The target is a FixH family protein from Myxococcales.

Target sequence: MASHRLPSLACTLPLAFAAALGLGCDGNGEDDAMDAGSDDGLRMCDQETRADDFAVDLSKMGERYVTTIVDAMPAEPTRGDNTWTVRLTDGSGAPVEGIAIDVKPWMPDHGHGTSVEEQVTEMGDGEYMFTPLNLHMAGYWEITLELTDAAGELDTVMFAVCVD

Starting binder sequence: MSEELEIMIIIQYIVHKLRKDPELLRAVRKGAGDLTLIIIIEKDEEGKIEIRYKYEGSDKEYVVEAKDYDEFVKKMFEILDEYMEKVKSQ

Predicted starting complex, target first:
């Protein structure tokens, strides 16, 4: 039987390019002054008080695991597709590997989530990437992570965000 | 497995390593970007994945197969780890 190979990806990967994409904030710790203005300051999310102060290092403690945001692209949650990387640690601070993560985005004010299912990828060192985390509607979202270990024991944490 | 997922996996793994490894970040800032990795990923109808890679300027090409997504991630990360170690050695 003839197998059809479908081209998927061809890329040239200069490592300096990858550094320019994601790591300027780590090495260049200044605020960007490129655009200080917002529209009128009356964005929907300006009125929202339930959302977390989302940033790298935000942590949530479950029954057994601490879940920490270690990277987000974009850095601030956006309407549309987001990529988050989290780290799971146990009570001793050790990285936790082999967790099955089910990501459940939900808008309680609207009673729905998203139909776009993200892929979860274990990156090593207790870190897990989700993409795309699709927050297709502006407003308040609760992003629940259901964490299942190899024995089938469930833990949960929730990150609350608002996207304009 | 989509093309967008493949590129995101590669980029985010490198970014992740750059944030955790100051020696790698310093090497990149010094201009070790002369070491460029070329990657071609192909998939067949059954979901088998072929990863071809070479370093720019080298005649040596490597071919690795993965039977599914999980194996693709493991093998891709091994390739990227090797690449980043070579970058640090520049």
């Amino acid at each position: 039987m003839a197998s059809h190979r479908l081209p998927s990806l061809a890329c040239t990967l200069p490592l300096a390019f990858a550094a320019a994409l994601g790591l300027g904030c780590d090495g260049n710790g200044e605020d960007d002054a490129m655009d200080a203005g917002s529209d009128d300051g009356l964005r929907m999310c300006d009125q929202e008080t339930r959302a977390d102060d989302f940033a790298v290092d935000l942590s949530k403690m479950g029954e057994r695991y601490v879940t920490t945001i270690v990277d987000a692209m974009p850095a601030e949650p956006t309407r549309g597709d987001n990529t988050w990387t989290v780290r799971l640690t146990d009570g001793s601070g050790a990285p936790v590997e082999g967790i099955a993560i089910d990501v459940k985005p939900w808008m309680p004010d609207h009673g729905h989530g998203t139909s776009v299912e993200e892929q979860v990828t274990e990156m090593g060192d207790g870190e897990y990437m989700f993409t795309p985390l699709n927050l297709h509607m502006a407003g308040y979202w609760e992003i629940t992570l259901e964490l299942t270990d190899a024995a089938g024991e469930l833990d949960t944490v929730m990150f609350a965000v608002c996207v304009d | 497995m989509s093309e967008e997922l493949e590129i995101m996996i590669i980029i985010q793994y490198i970014v992740h390593k750059l944030r955790k490894d100051p020696e790698l970040l310093r090497a990149v800032r010094k201009g070790a970007g002369d070491l460029t990795l070329i990657i071609i990923i192909e998939k067949d109808e059954e979901g088998k994945i072929e990863i071809r890679y070479k370093y720019e300027g080298s005649d040596k090409e490597y071919v690795v197969e993965a039977k599914d997504y999980d194996e693709f991630v493991k093998k891709m990360f091994e390739i990227l780890d090797e690449y980043m170690e070579k970058v640090k050695s520049q």

Every structure and every change in binding described here is computed, not measured.

The first trial swaps the binder's valine 15 to methionine, histidine 16 to asparagine and isoleucine 39 to phenylalanine. The predicted affinity class is severely compromised. Val15 lay against target Gly22, His16 hydrogen-bonded to target Glu127, and Ile39 paired backbones with target Cys11. The variant has no reliable placement, and no single swap can be blamed.

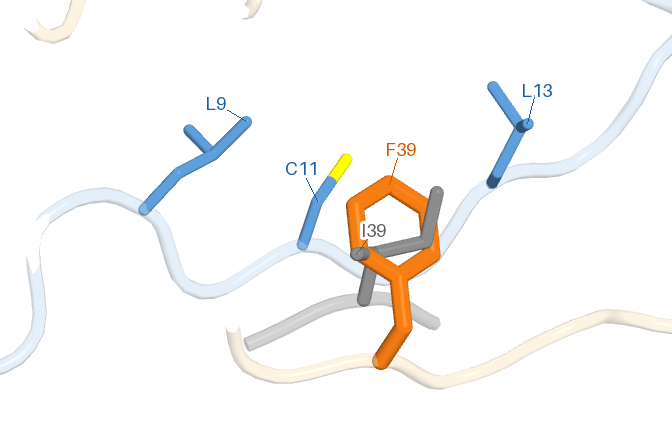
Isoleucine 39 to phenylalanine near target Leu9, Cys11 and Leu13, with the old side chain gray, the new one orange and target residues blue. These views use one predicted model apiece and draw its polar contacts as dashes; a bond that most other predictions lack is treated as absent in the text.

The second trial changes leucine 5 to methionine. The computed annotation is affinity-reducing. Leu5, in the binder's first helix, rested against target Gln119. Methionine is more flexible and may fit less snugly, but its docking is too uncertain to tell.

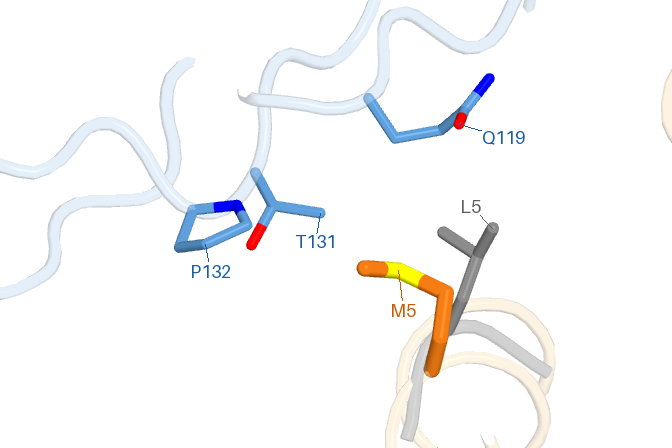
Leucine 5 to methionine near target Gln119 and Thr131.

Next come methionine 8 to lysine and tyrosine 13 to lysine. Predicted affinity drops sharply. Met8 covered target Thr83, Met129 and Thr131, and Tyr13 met target Met123. No dependable complex emerges, perhaps because positive charges suit these uncharged strand residues poorly.

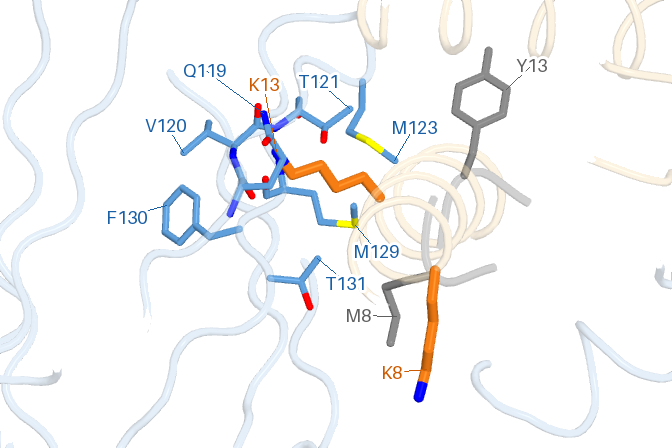
Methionine 8 and tyrosine 13 to lysine, overlaid on the earlier pose near target Met123, Met129 and Thr131.

The fourth trial takes glutamate 6 to isoleucine, glutamate 50 to lysine and glutamate 65 to aspartate. The predicted affinity class is essentially unaltered. Position 6 trades a hydrogen bond to target Ser8 for nonpolar contact with target Leu9. Position 50 loses its salt bridge to target Arg5, which position 65 only grazed. These polar links seem dispensable or offset, and the starting binder remains the working design.

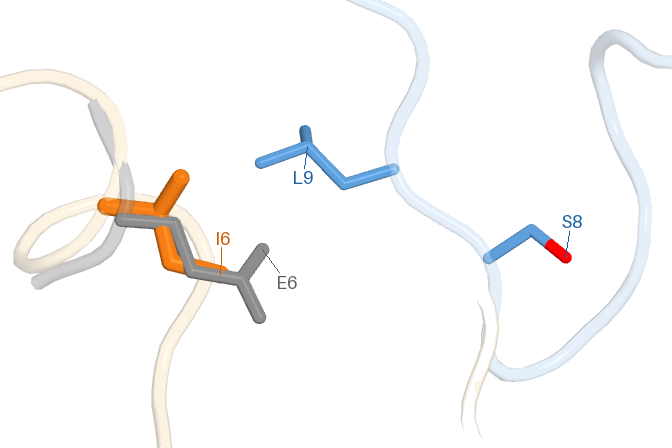
Glutamate 6 to isoleucine beside target Ser8 and Leu9.

The fifth trial pairs methionine 8 to glutamate with isoleucine 9 to valine. The modelled annotation is affinity-enhancing. Glu8 gives up target Met129 but hydrogen-bonds to target Thr83 and Thr131, whose hydroxyls suit a carboxylate. Position 9 stays marginal, and the binder shifts, losing backbone pairing with target Leu13. The new bonds may explain the gain, though neither swap is tested alone. Both enter the working design.

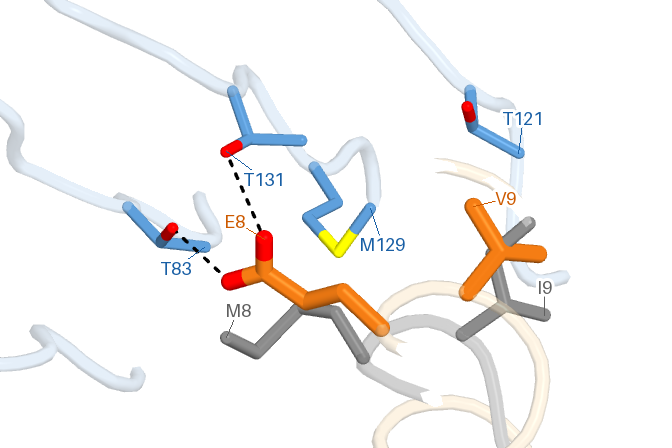
Methionine 8 to glutamate and isoleucine 9 to valine near target Thr83, Met129 and Thr131.

Then come glutamate 8 to aspartate, valine 9 to alanine and, on the binder's first strand, threonine 36 to valine. Predicted affinity falls steeply. Thr36 touched target Cys11, and the shorter Asp8 may not reach the target threonines, but no trustworthy pose is available to confirm this.

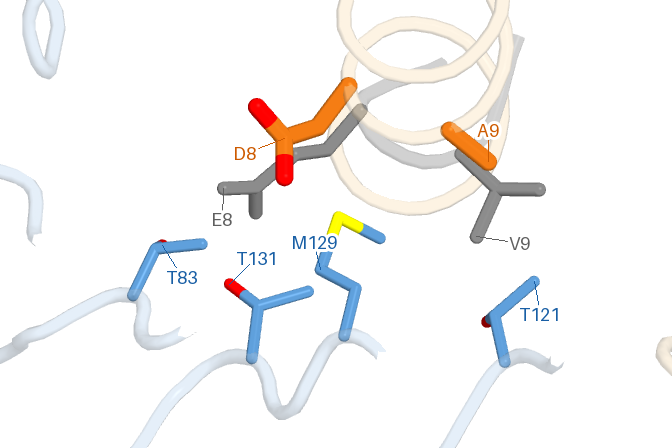
Glutamate 8 to aspartate and valine 9 to alanine near target Thr83 and Thr131.

The seventh trial swaps glutamine 12 to methionine. The predicted affinity class is improved. Gln12 leaned on target Met129, while Met12 also reaches target Met73, plausibly because a nonpolar chain nestles better between methionines. As the pose adjusts, binder Leu37 regains backbone pairing with target Leu13 and binder Lys20 forms a salt bridge to target Asp125. Met12 joins the working design.

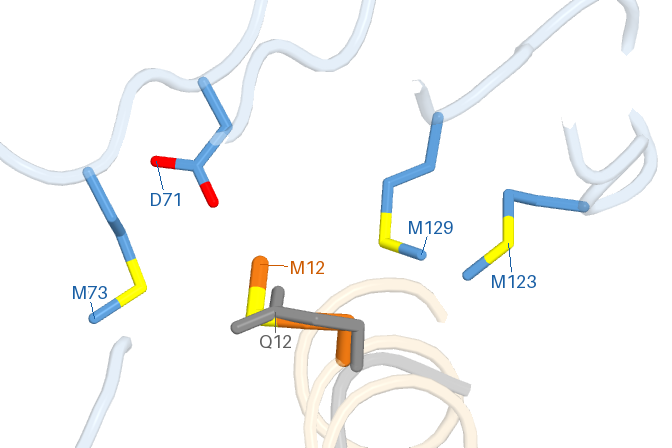
Glutamine 12 to methionine near target Met73 and Met129.

The eighth trial changes leucine 25 to valine in the binder's second helix. The computed annotation is strongly affinity-reducing. Leu25 sat against target Leu23, and the variant finds no convincing placement. Valine's shorter reach and weaker preference for helices could each contribute.

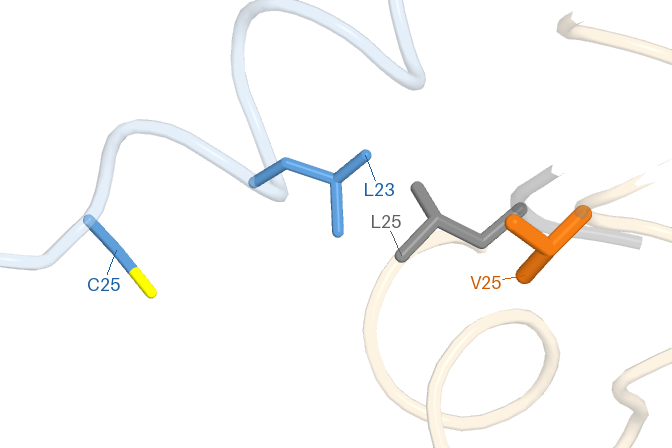
Leucine 25 to valine beside target Leu23.

The ninth trial combines leucine 5 to valine, leucine 37 to methionine and isoleucine 38 to valine. Predicted affinity goes down. Val5 keeps target Gln119 and adds target Thr131, while position 38 remains peripheral. Met37 only skims target Leu13, where Leu37 made a backbone hydrogen bond, so looser strand pairing is one possible cause.

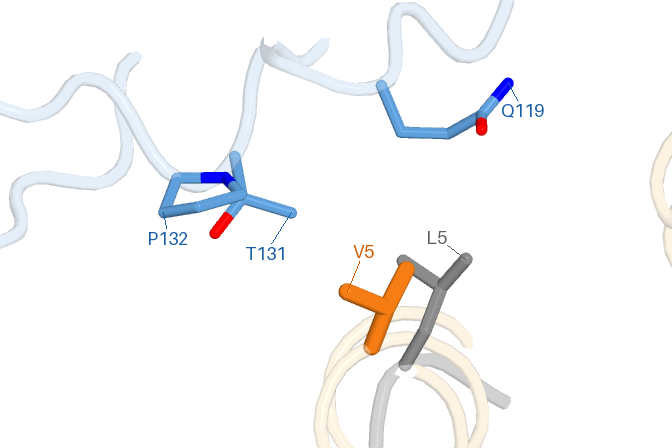
Leucine 5 to valine near target Gln119 and Thr131.

The tenth trial brings valine 15 to arginine, histidine 16 to phenylalanine and, in the third helix, tyrosine 83 to phenylalanine. The predicted affinity class is improved. Arg15 leaves target Gly22 for Leu21 and forms a salt bridge with target Asp71. Phe16 sheds histidine's hydrogen bonds but spreads across target Met123, Gly124, Asp125 and Glu127. Phe83 replaces a hydrogen bond to the target Leu13 backbone with nonpolar contact. Binder Glu8 lets go of its bond to target Thr131. Charge pairing and broader packing may share the credit, and all three swaps enter the working design.

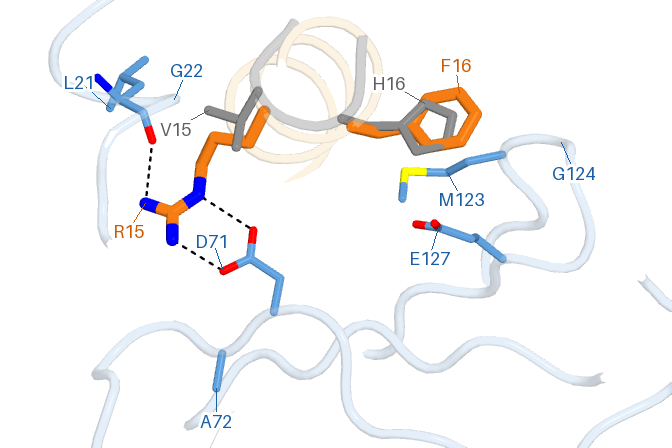
Valine 15 to arginine and histidine 16 to phenylalanine near target Asp71, Met123 and Glu127.

Next is lysine 20 to glutamate. The modelled annotation is affinity-reducing. Lys20 bridged to target Asp125 and Glu127 despite lying near target Arg87. Glu20 faces those acids with a like charge, which probably explains the loss.

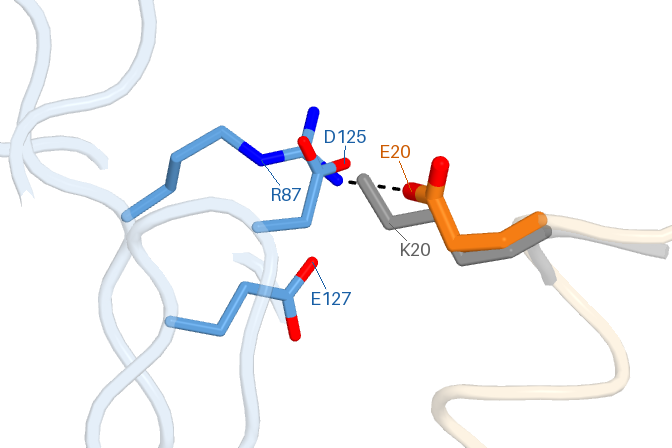
Lysine 20 to glutamate near target Arg87, Asp125 and Glu127.

The twelfth trial swaps arginine 15 to glutamate and phenylalanine 83 to tryptophan. Predicted affinity declines. The salt bridge to target Asp71 becomes a like-charge encounter, the bulkier Trp83 loses its hold on target Leu13, and the binder moves. Either swap could be responsible.

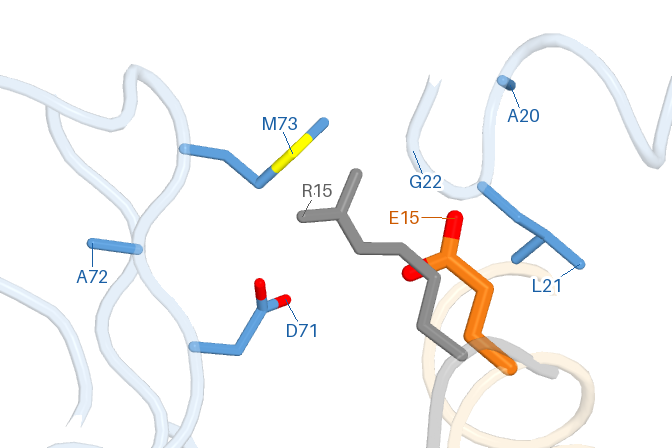
Arginine 15 to glutamate near target Leu21 and Asp71.

The thirteenth trial takes glutamate 3 to lysine, glutamate 8 to glycine and phenylalanine 83 to lysine. The predicted affinity class is badly compromised. Position 3 moves from target Leu9 to Gly27, Gly8 cannot hydrogen-bond to target Thr83 as glutamate did, and Lys83 abandons target Leu13. Glycine may also weaken the helix.

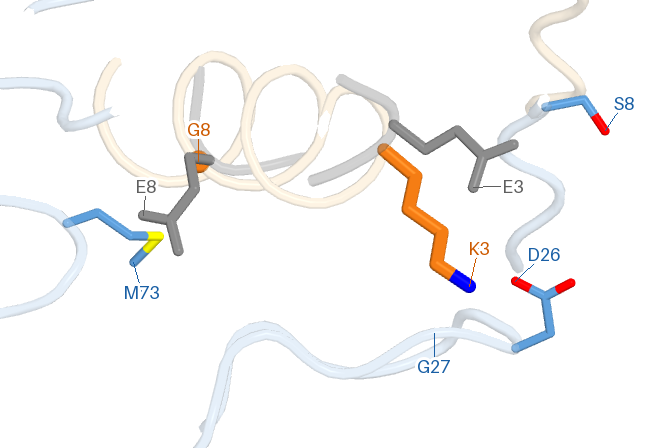
Glutamate 3 to lysine and glutamate 8 to glycine near target Gly27 and Met73, with the old binder overlaid on the new pose.

The fourteenth trial changes glycine 33 to isoleucine in a binder loop. The computed annotation is roughly affinity-neutral. Gly33 brushed target Leu15 and Ala16, and Ile33 settles against Leu15. The added contact brings no evident benefit, so the working design keeps glycine.

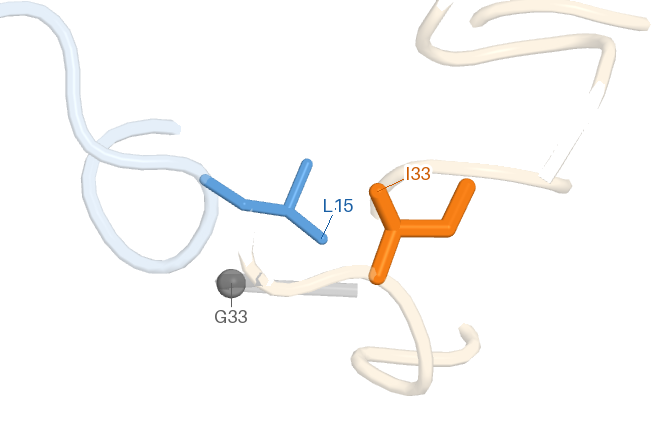
Glycine 33 to isoleucine beside target Leu15, with the old binder overlaid on the new pose.

Then come valine 9 to isoleucine, phenylalanine 16 to arginine and alanine 32 to glycine. Predicted affinity goes down. Arg16 gains a salt bridge to target Glu127 and a hydrogen bond to the target Gly124 backbone, but covers less of that loop than phenylalanine. Ile9 loosens from target Met129, and position 32 stays marginal. Close packing may matter more here than added polar bonds.

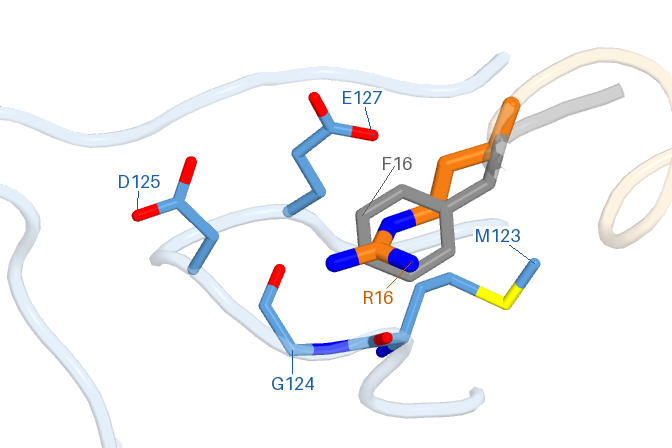
Phenylalanine 16 to arginine near target Met123, Gly124 and Glu127.

The sixteenth trial pairs glutamate 8 to leucine with arginine 19 to lysine. The predicted affinity class is heavily compromised. Leu8 still touches target Thr131 but cannot hydrogen-bond to target Thr83. Lys19 keeps the salt bridge to target Glu127 but loses target Val70. Contacts from binder Val9, Ile11 and Met12 also slip, suggesting a less well seated helix.

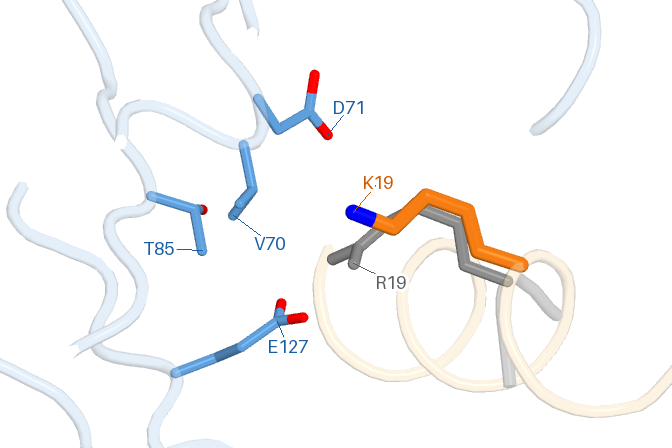
Arginine 19 to lysine near target Val70 and Glu127.

The best design is the one from the tenth trial, carrying Glu8, Val9, Met12, Arg15, Phe16 and Phe83. It has a confidently modelled interface and is predicted to bind far better than the start.

Final binder sequence: MSEELEIEVIIMYIRFKLRKDPELLRAVRKGAGDLTLIIIIEKDEEGKIEIRYKYEGSDKEYVVEAKDYDEFVKKMFEILDEFMEKVKSQ

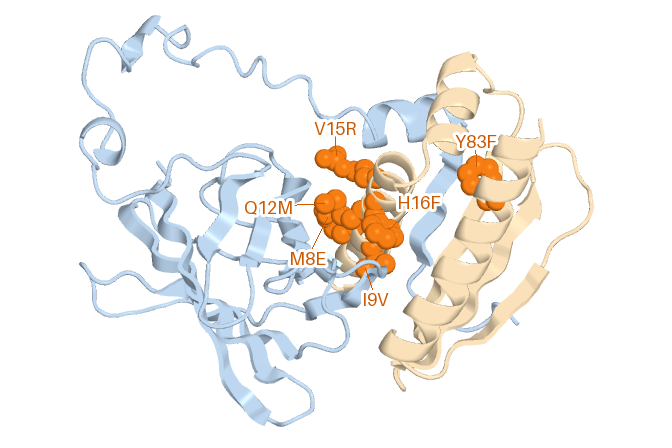
The final complex, with the target pale blue, the binder pale orange and side chains differing from the start as orange spheres.

The predictions favor a binder whose first helix matches the target's mixed surface: glutamate at 8 for target Thr83, methionine at 12 between target Met73 and Met129, and aromatic rings at 13 and 16 over target Met123. Positive side chains at 15, 19 and 20 complement target Asp71, Asp125 and Glu127. Binder residues 37, 39 and 41 pair backbones with target Leu13, Cys11 and Leu9, with Phe83 adding nonpolar cover on Leu13.

The predictions argue against acids at 15 or 20, replacing the leucines at 5 or 25, and giving up Glu8 or Phe83. Only the preferences at 12, 20 and 25, and for leucine over methionine at 5, rest on single swaps; the others are inferred from grouped swaps and modelled contacts.